# Reading the interface of a zinc metalloprotease minibinder

The target is an archaeal zinc metalloprotease, possibly just one domain of it. The site considered here includes helical stretches around target residues 60–64, 110–117 and 138–153, with nearby loops and strands.

Target sequence: MIPEFHEIPAKDIMDKRVWDLPLIEKDASINSVLSILTESDHVWVVESKESRTLVGIITEHDILNIFSPTKKVSYFGVPDKKSLHYETFEKAEQIMSINPVRCEPDDKVEDALNNMVRHRIRRIPVVENDKIIGEITLHHLIGKFYAFIKTSIKK

The binder has 67 residues, forming two helices joined by a loop.

Starting binder: SRKKLKKWAFKFLRRLMELLRDILEEFEEAYGYGDDNSVSDYDKKELKEELEIVEKMYREVKEIFDQ

Predicted structure:
């Protein structure tokens, strides 16, 4: 008996490669955040890498606010000159979005999708006892669903 | 159960398409700092590819179940 896709628990569908998760400590420098964001569109902020207690998220959008938080910049999203506001932020926790939408290991795929739709997000962390243990991205979910449908239709 | 699988599959695909279209729509409306739109050129390409994949899946599932 094959379980229905929408009832699959988050822990069974999530990307479990925690060493590949974009993580940064809350007291890390803004330069460290920028370094991660050259290769990822987001980074999860943790209390420490030892605890992995999830405290926030920083996205590319958040970085744009650092460069010009009071007015728009006319260049391609990133100013071509240094911003005074960059010099006033020192740590990841000062710019992060606090308490990101999350799901638990036993939450269903349907619950994760509902959260993605409601909050207009393409990624959701899987959190157990405040510790980030994985993530579900929309890309990963689409791939899993495609494989599931292909297998189910062949029967 | 084949009928139940069909119903759920279309519901799931429709919700995915709605999500992707809503995010792309926000990208088109907000090209600036301070907006809630976090889509970059890389994200826009990725979103369009994901939407194309979901739309293709929808057509394939429809063809299979319409037989």
């Amino acid at each position: 008996m094959i379980p229905e896709f929408h009832e699959i628990p988050a822990k069974d569908i999530m990307d479990k490669r925690v060493w590949d998760l974009p993580l940064i400590e809350k007291d890390a420098s803004i330069n460290s955040v920028l370094s991660i964001l050259t290769e990822s569109d987001h980074v999860w902020v943790v209390e420490s890498k030892e605890s992995r207690t999830l405290v926030g998220i920083i996205t590319e959008h958040d970085i744009l606010n650092i460069f010009s938080p009071t007015k728009k910049v006319s260049y391609f999203g990133v100013p071509d000159k240094k911003s005074l506001h960059y010099e006033t932020f020192e740590k990841a926790e000062q710019i992060m979005s606090i308490n990101p939408v999350r799901c638990e290991p036993d939450d269903k795929v349907e619950d994760a999708l509902n959260n993605m739709v409601r909050h207009r997000i393409r990624r959701i962390p899987v959190v157990e006892n405040d510790k980030i243990i994985g993530e579900i991205t929309l890309h990963h979910l689409i791939g899993k669903f495609y494989a599931f449908i292909k297998t189910s239709i062949k029967k | 159960s084949r009928k139940k699988l069909k119903k759920w599959a279309f519901k799931f695909l429709r919700r995915l398409m709605e999500l992707l279209r809503d995010i792309l729509e926000e990208f088109e409306e907000a090209y600036g700092y301070g907006d809630d739109n976090s889509v970059s050129d890389y994200d826009k390409k990725e979103l369009k590819e994901e939407l194309e994949i979901v739309e293709k899946m929808y057509r394939e599932v429809k063809e299979i179940f319409d037989q």

Every structure and outcome here is a model's prediction, not a laboratory measurement. Each design is built from and compared with the best so far, called the template. Replacements always refer to the binder.

## 1. L19W

What does a bulkier side chain, L19W, do in the first helix?

Prediction: Binding is expected to stay about the same. Neither version has a reliable placement on the target, so there are no contacts to interpret. The starting binder remains the template.

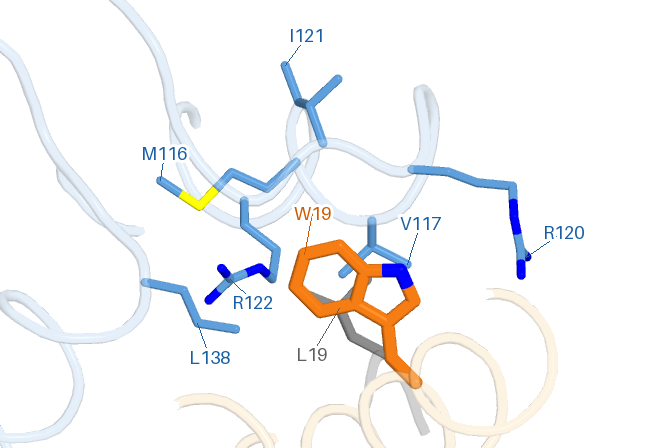
L19W near target V117, R120 and L138, with the old side chain gray, the new one orange and target residues blue. In every panel, a dashed line is a polar contact in that particular model; the discussion ignores those that don't recur across predictions.

## 2. F12Y and D36S

How does the binder fare with F12Y in the first helix and D36S in the loop?

Prediction: It scores about level with the template, which stays. Adding a ring hydroxyl and removing a negative charge leave the binding position uncertain.

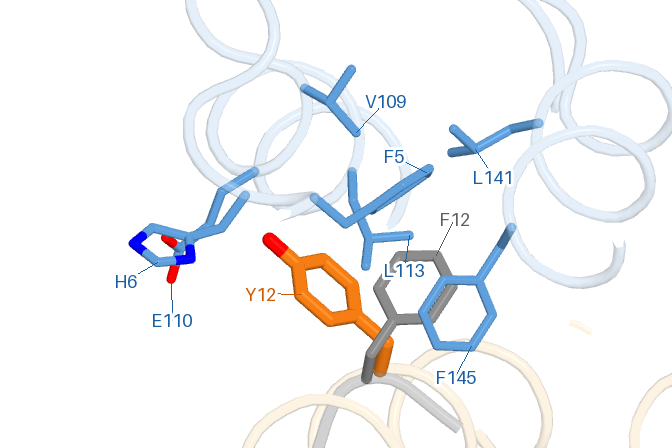
F12Y with target F5, L113 and F145.

## 3. Y33V, D35Y and D36Q

What follows from three loop replacements, Y33V, D35Y and D36Q?

Prediction: Predicted affinity hardly moves. The binder now has a discernible placement, but its Y35 only grazes target S68, while V33 and Q36 find no lasting partners. None is kept.

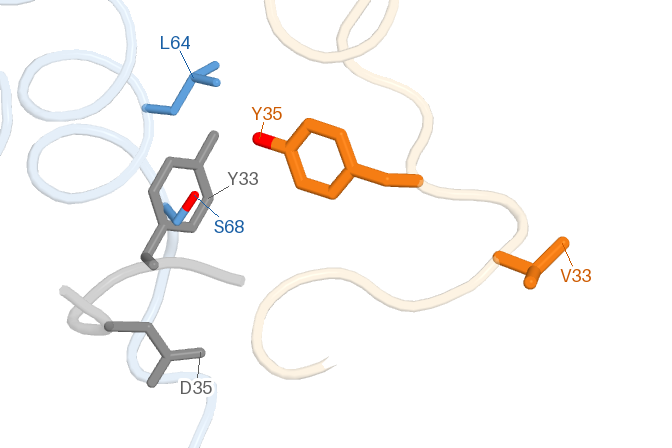
Y33V and D35Y near target L64 and S68, with the old binder superimposed on the new pose.

## 4. L19I and E50I

What happens with an isoleucine in each helix, L19I and E50I?

Prediction: The pair is expected to hurt and is dropped. Isoleucine branches near the backbone and generally favors helices less than leucine or glutamate, but without a dependable pose the cause remains open.

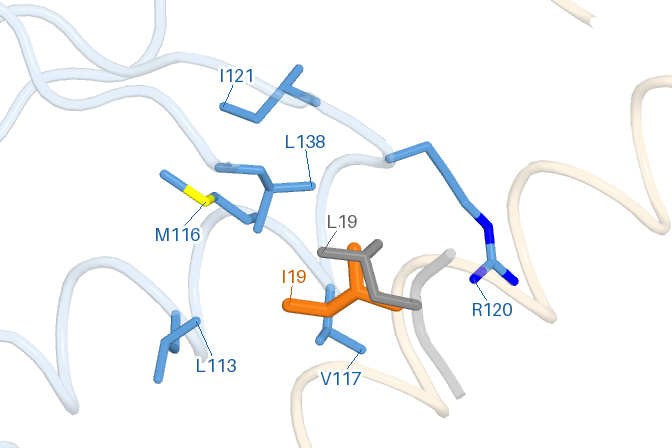
L19I with target L113, V117 and R120.

## 5. F12M and R15K

How do F12M and R15K affect the first helix's fit?

Prediction: This is a better predicted binder and becomes the template. Where the placement was uncertain, binder M12 now rests against target L113 and F145, and binder K15 hydrogen-bonds to target N114. Flexible methionine may fit this greasy patch more easily than a rigid ring, though neither replacement is tested alone.

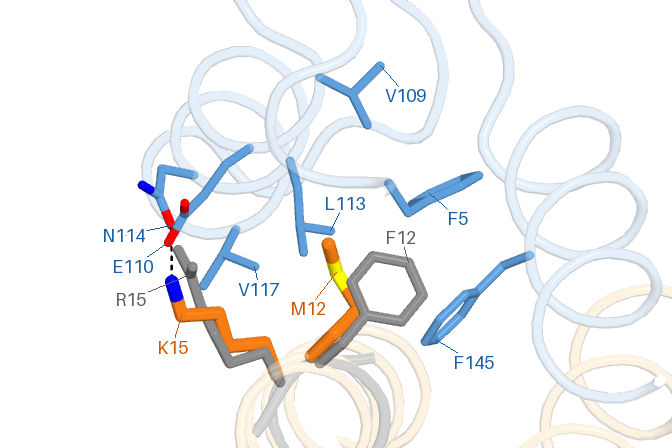
F12M and R15K with target L113, N114 and F145.

## 6. S40F

What does S40F, an aromatic ring in the loop, do?

Prediction: It is predicted to strengthen binding greatly and joins the template. Serine had no consistent partner, whereas phenylalanine lies against target E60 and L64, plausibly anchoring the loop by burying nonpolar surface.

Elsewhere, binder L20 reaches target R122, binder E26 forms a salt bridge with target R120, and binder D43 makes a backbone hydrogen bond to target E60. The gain comes despite binder K15 losing its hydrogen bond and binder D22 its packing against target R120.

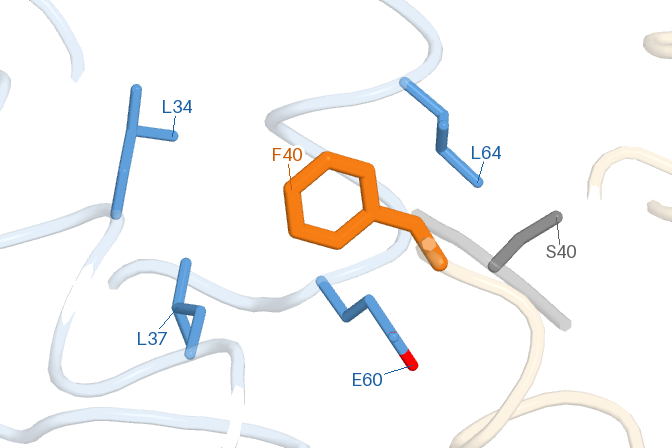
S40F with target L34, L37, E60 and L64, with the old binder superimposed on the new pose.

## 7. K6R, W8N and E29A

What comes of K6R, W8N and E29A, all in the first helix?

Prediction: Predicted affinity falls sharply, so the template stays. Binder W8 touched target F5, H6, E110, L113 and F145 and hydrogen-bonded to E110; asparagine offers only a hydrogen bond to target E4. Binder position 6 loses target I153, position 29 remains unengaged, and the pose shifts. Losing the broad tryptophan ring is the likeliest cause, but is not isolated.

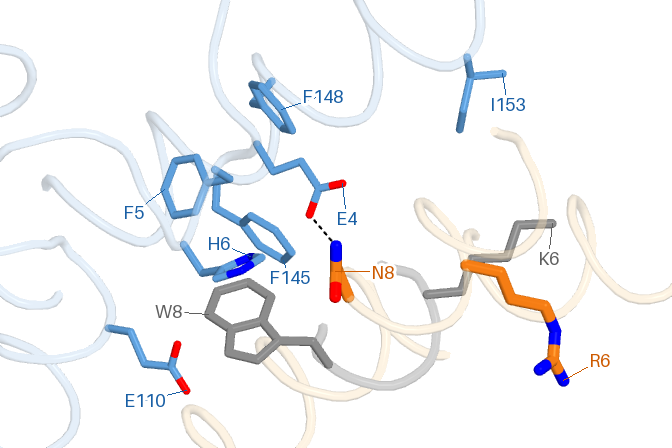
W8N and K6R with target F5, E110, F145 and I153.

## 8. F40L and E60K

How does F40L in the loop combine with E60K in the second helix?

Prediction: The design scores far below the template and is discarded. The smaller leucine keeps target L64 but loses target E60. Reversing the charge of the binder's own E60 removes a salt bridge to target K154 and a hydrogen bond to target Y146. Either loss could matter.

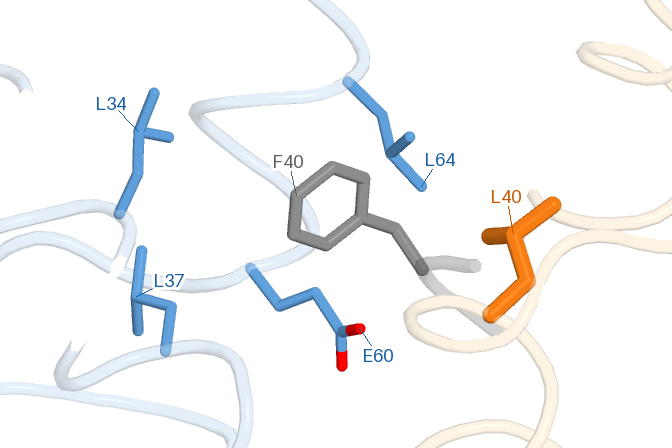
F40L with target L34, L37, E60 and L64.

## 9. M57I and I64Y

What is the effect of M57I and I64Y along the second helix?

Prediction: This is a much poorer predicted binder and is set aside. Binder M57 spanned target F145, Y146 and I149, while the shorter isoleucine reaches only Y146. Tyrosine at binder position 64 retains target I153 but loses K154. Several first-helix contacts also disappear, suggesting a wider disturbance.

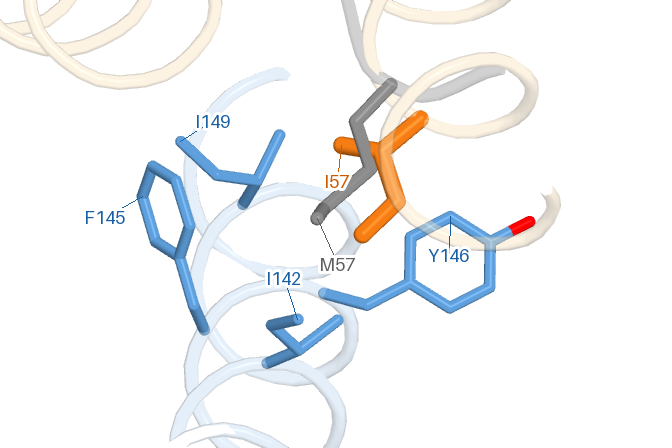
M57I with target I142, F145, Y146 and I149.

## 10. D22N

What happens when D22N neutralizes a charge in the first helix?

Prediction: It is expected to hurt badly, so aspartate stays. Binder D22 formed a salt bridge with target R120, and asparagine holds no contact. Their sizes are similar, which points to charge as the important property, although contacts also rearrange near the binder's N-terminus.

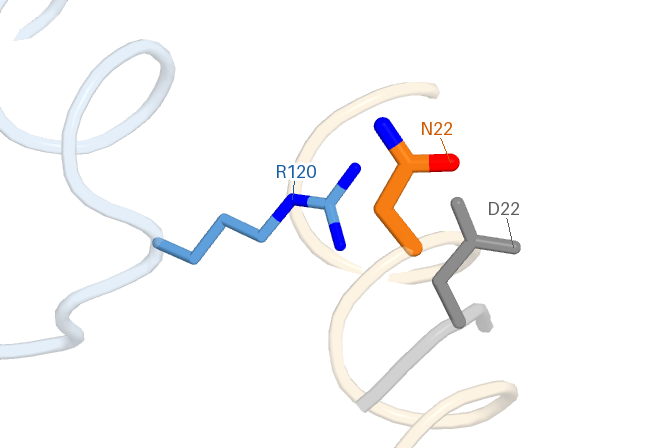
D22N with target R120.

## 11. I64Y

What does I64Y do by itself?

Prediction: It is predicted to weaken binding greatly and is not kept. Tyrosine again touches target I153 without K154, and binder R2, K6 and W8 each lose a contact. The larger ring may disturb how both helices sit. This replacement could therefore account for design 9's result without M57I.

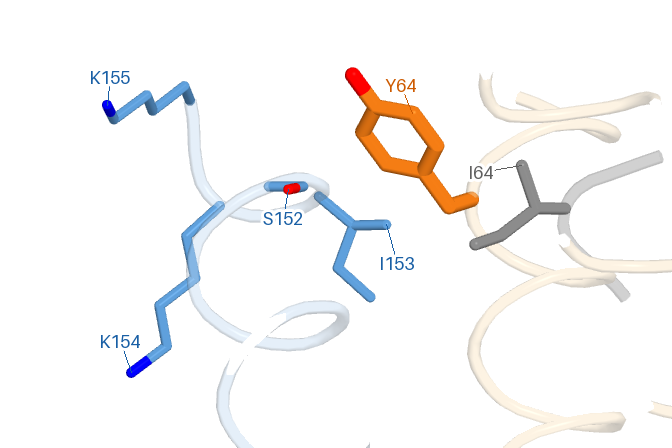
I64Y with target S152, I153, K154 and K155.

## 12. E52A

Does E52A, in the second helix, make a difference?

Prediction: Predicted affinity is essentially unchanged, and the template stays. Neither side chain engages the target. Binder R2 loses its hydrogen bond to the backbone of target S152, so that loss alone seems a poor explanation for other designs' declines.

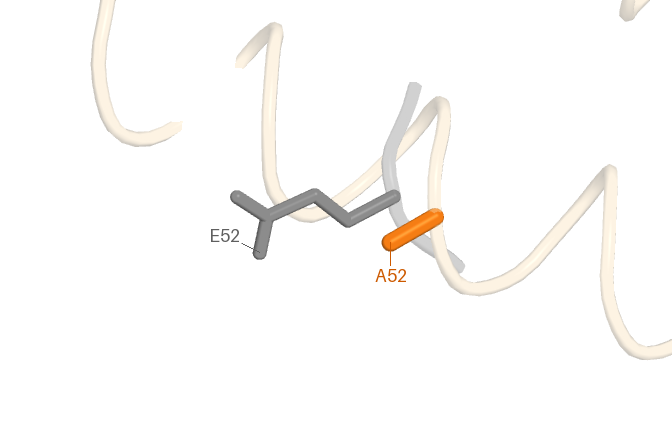
E52A, with no target residue close enough to draw.

## 13. I53T and M57I

How does the second helix respond to I53T with M57I?

Prediction: The design scores well below the template and is dropped. Binder I53 sat against target I142, which the smaller, polar threonine only brushes. Binder position 57 again loses target F145 and I149. Both replacements thin the nonpolar contact, and their shares cannot be separated.

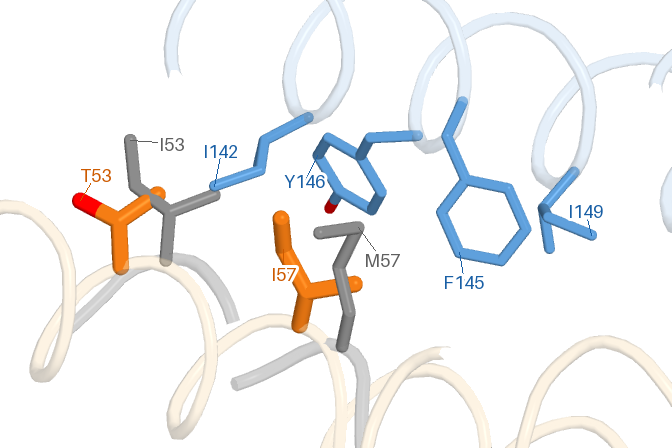
M57I and I53T with target I142, F145, Y146 and I149.

## 14. A9R and K11R

What do two first-helix arginines, A9R and K11R, bring?

Prediction: Predicted affinity falls steeply, and neither is retained. Binder R9 hydrogen-bonds to target S152, and binder R11 gains a salt bridge with target E110. However, alanine's contact with target F145 is gone, as is binder K6's with target I153. A long, charged side chain may fit poorly where alanine sat.

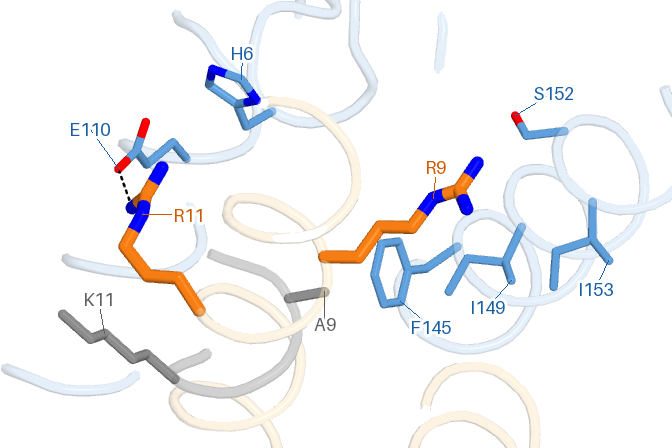
A9R and K11R with target E110, F145 and S152.

## 15. D43E and K56Q

What results from D43E and K56Q in the second helix?

Prediction: Binding is expected to be about equal, leaving the template in place. Binder E43 keeps aspartate's salt bridges to target R122 and R123 and adds a hydrogen bond to the backbone of target H61. It trades a nearby like charge, target D41, for another, target E60. Binder Q56 only skims target Y146, where lysine lay more fully. Gains and losses may cancel.

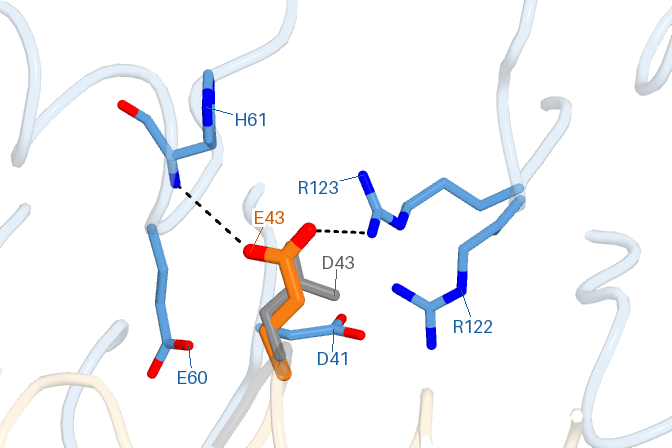
D43E with target D41, E60, H61, R122 and R123.

## 16. A9R, K11R and M57I

What happens when A9R and K11R are joined by M57I?

Prediction: This is a far poorer predicted binder, and it is discarded. No reliable pose remains. Binder A9 and M57 both touched target F145, so altering them together may undermine that patch from both sides.

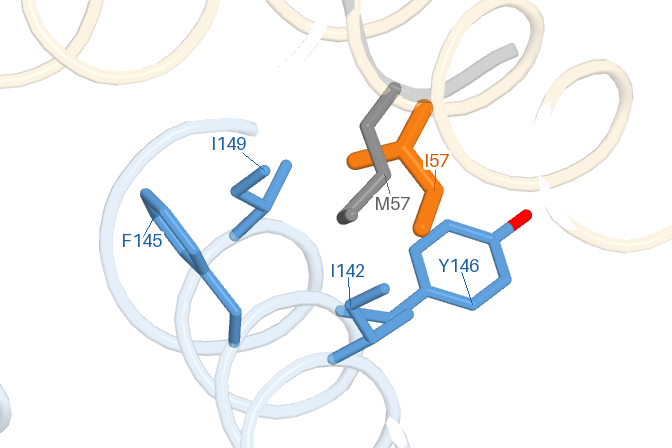
M57I near target F145, Y146 and I149, with the variant superimposed on the template's pose.

## 17. I23L, D43E and E46G

How do I23L in the first helix and D43E and E46G in the second work together?

Prediction: They are expected to help, and all enter the template. Binder L23 keeps target R120 and also reaches R122. Binder E43 again bonds to the backbone of target H61, and binder Y42 gains target E39. Glycine gives up binder E46's salt bridge to target R122 and its contact with H139, but removes a negative charge near target D41. Closer packing and less repulsion may both contribute; no replacement is isolated.

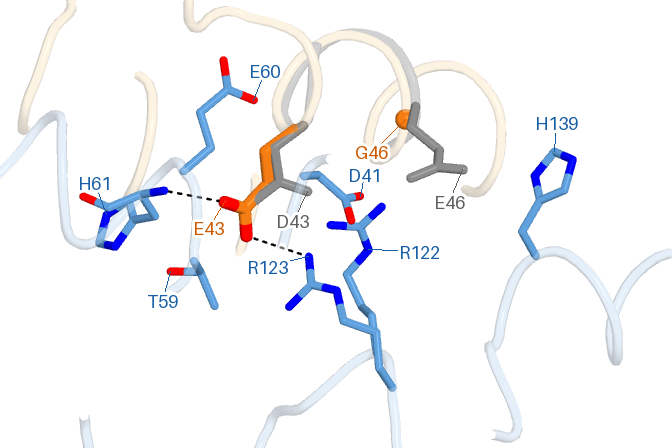
D43E and E46G with target D41, H61, R122, R123 and H139.

## 18. L13T, E50Q and I64Y

What follows from L13T in the first helix with E50Q and I64Y in the second?

Prediction: The design scores far below the template and is not adopted. Binder T13 only grazes target F145 and I149, where leucine pressed against F145. Binder Q50 reduces the salt bridge with target R122 to a hydrogen bond, and binder Y64 again misses target K154. I64Y was already costly alone, so the other effects remain uncertain.

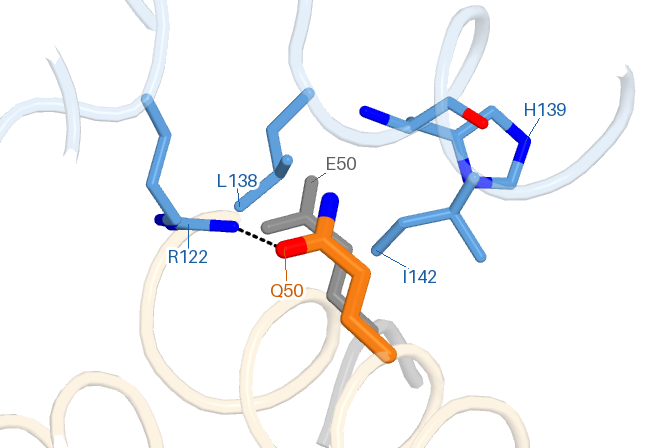
E50Q with target R122, H139 and I142.

## The resulting binder

Design 17 is the best overall, carrying F12M, R15K, I23L, S40F, D43E and E46G. It scores far above the start, with a confidently predicted interface.

Final binder: SRKKLKKWAFKMLRKLMELLRDLLEEFEEAYGYGDDNSVFDYEKKGLKEELEIVEKMYREVKEIFDQ

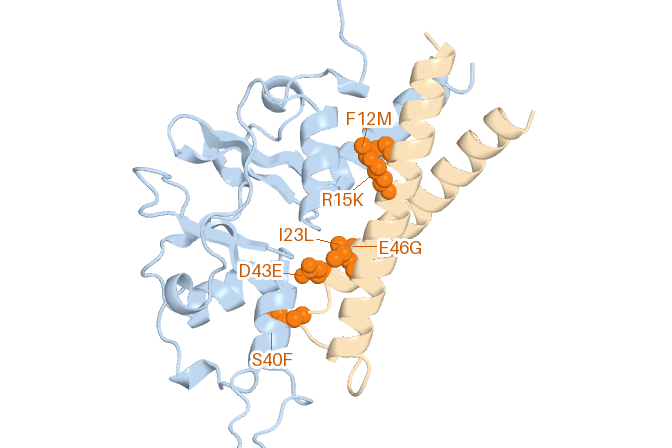
The final complex, with the target pale blue, the binder pale orange and side chains that differ from the start as orange spheres.

## What this target wants

The predictions favor a nonpolar face covering target L113, I142, F145 and I149. The binder supplies broad W8, small A9, flexible M12 and M57, and aliphatic L13, L16 and I53, though support for individual choices is indirect. Single replacements give firmer evidence for phenylalanine at binder position 40, finally nestled among target L34, L37, E60, I63 and L64, and for isoleucine over tyrosine at binder position 64.

They also favor acids facing the target's basic residues. The clearest case is binder D22 with target R120. Binder E26 also pairs with target R120, binder E43 with target R122 and R123, binder E50 with target R122, and binder E60 with target K154.

The modelled results argue against neutralizing or reversing those charges, shrinking the large nonpolar side chains, or crowding binder positions 9 and 64. Binder position 52 tolerates alanine, and an added salt bridge need not compensate for lost packing.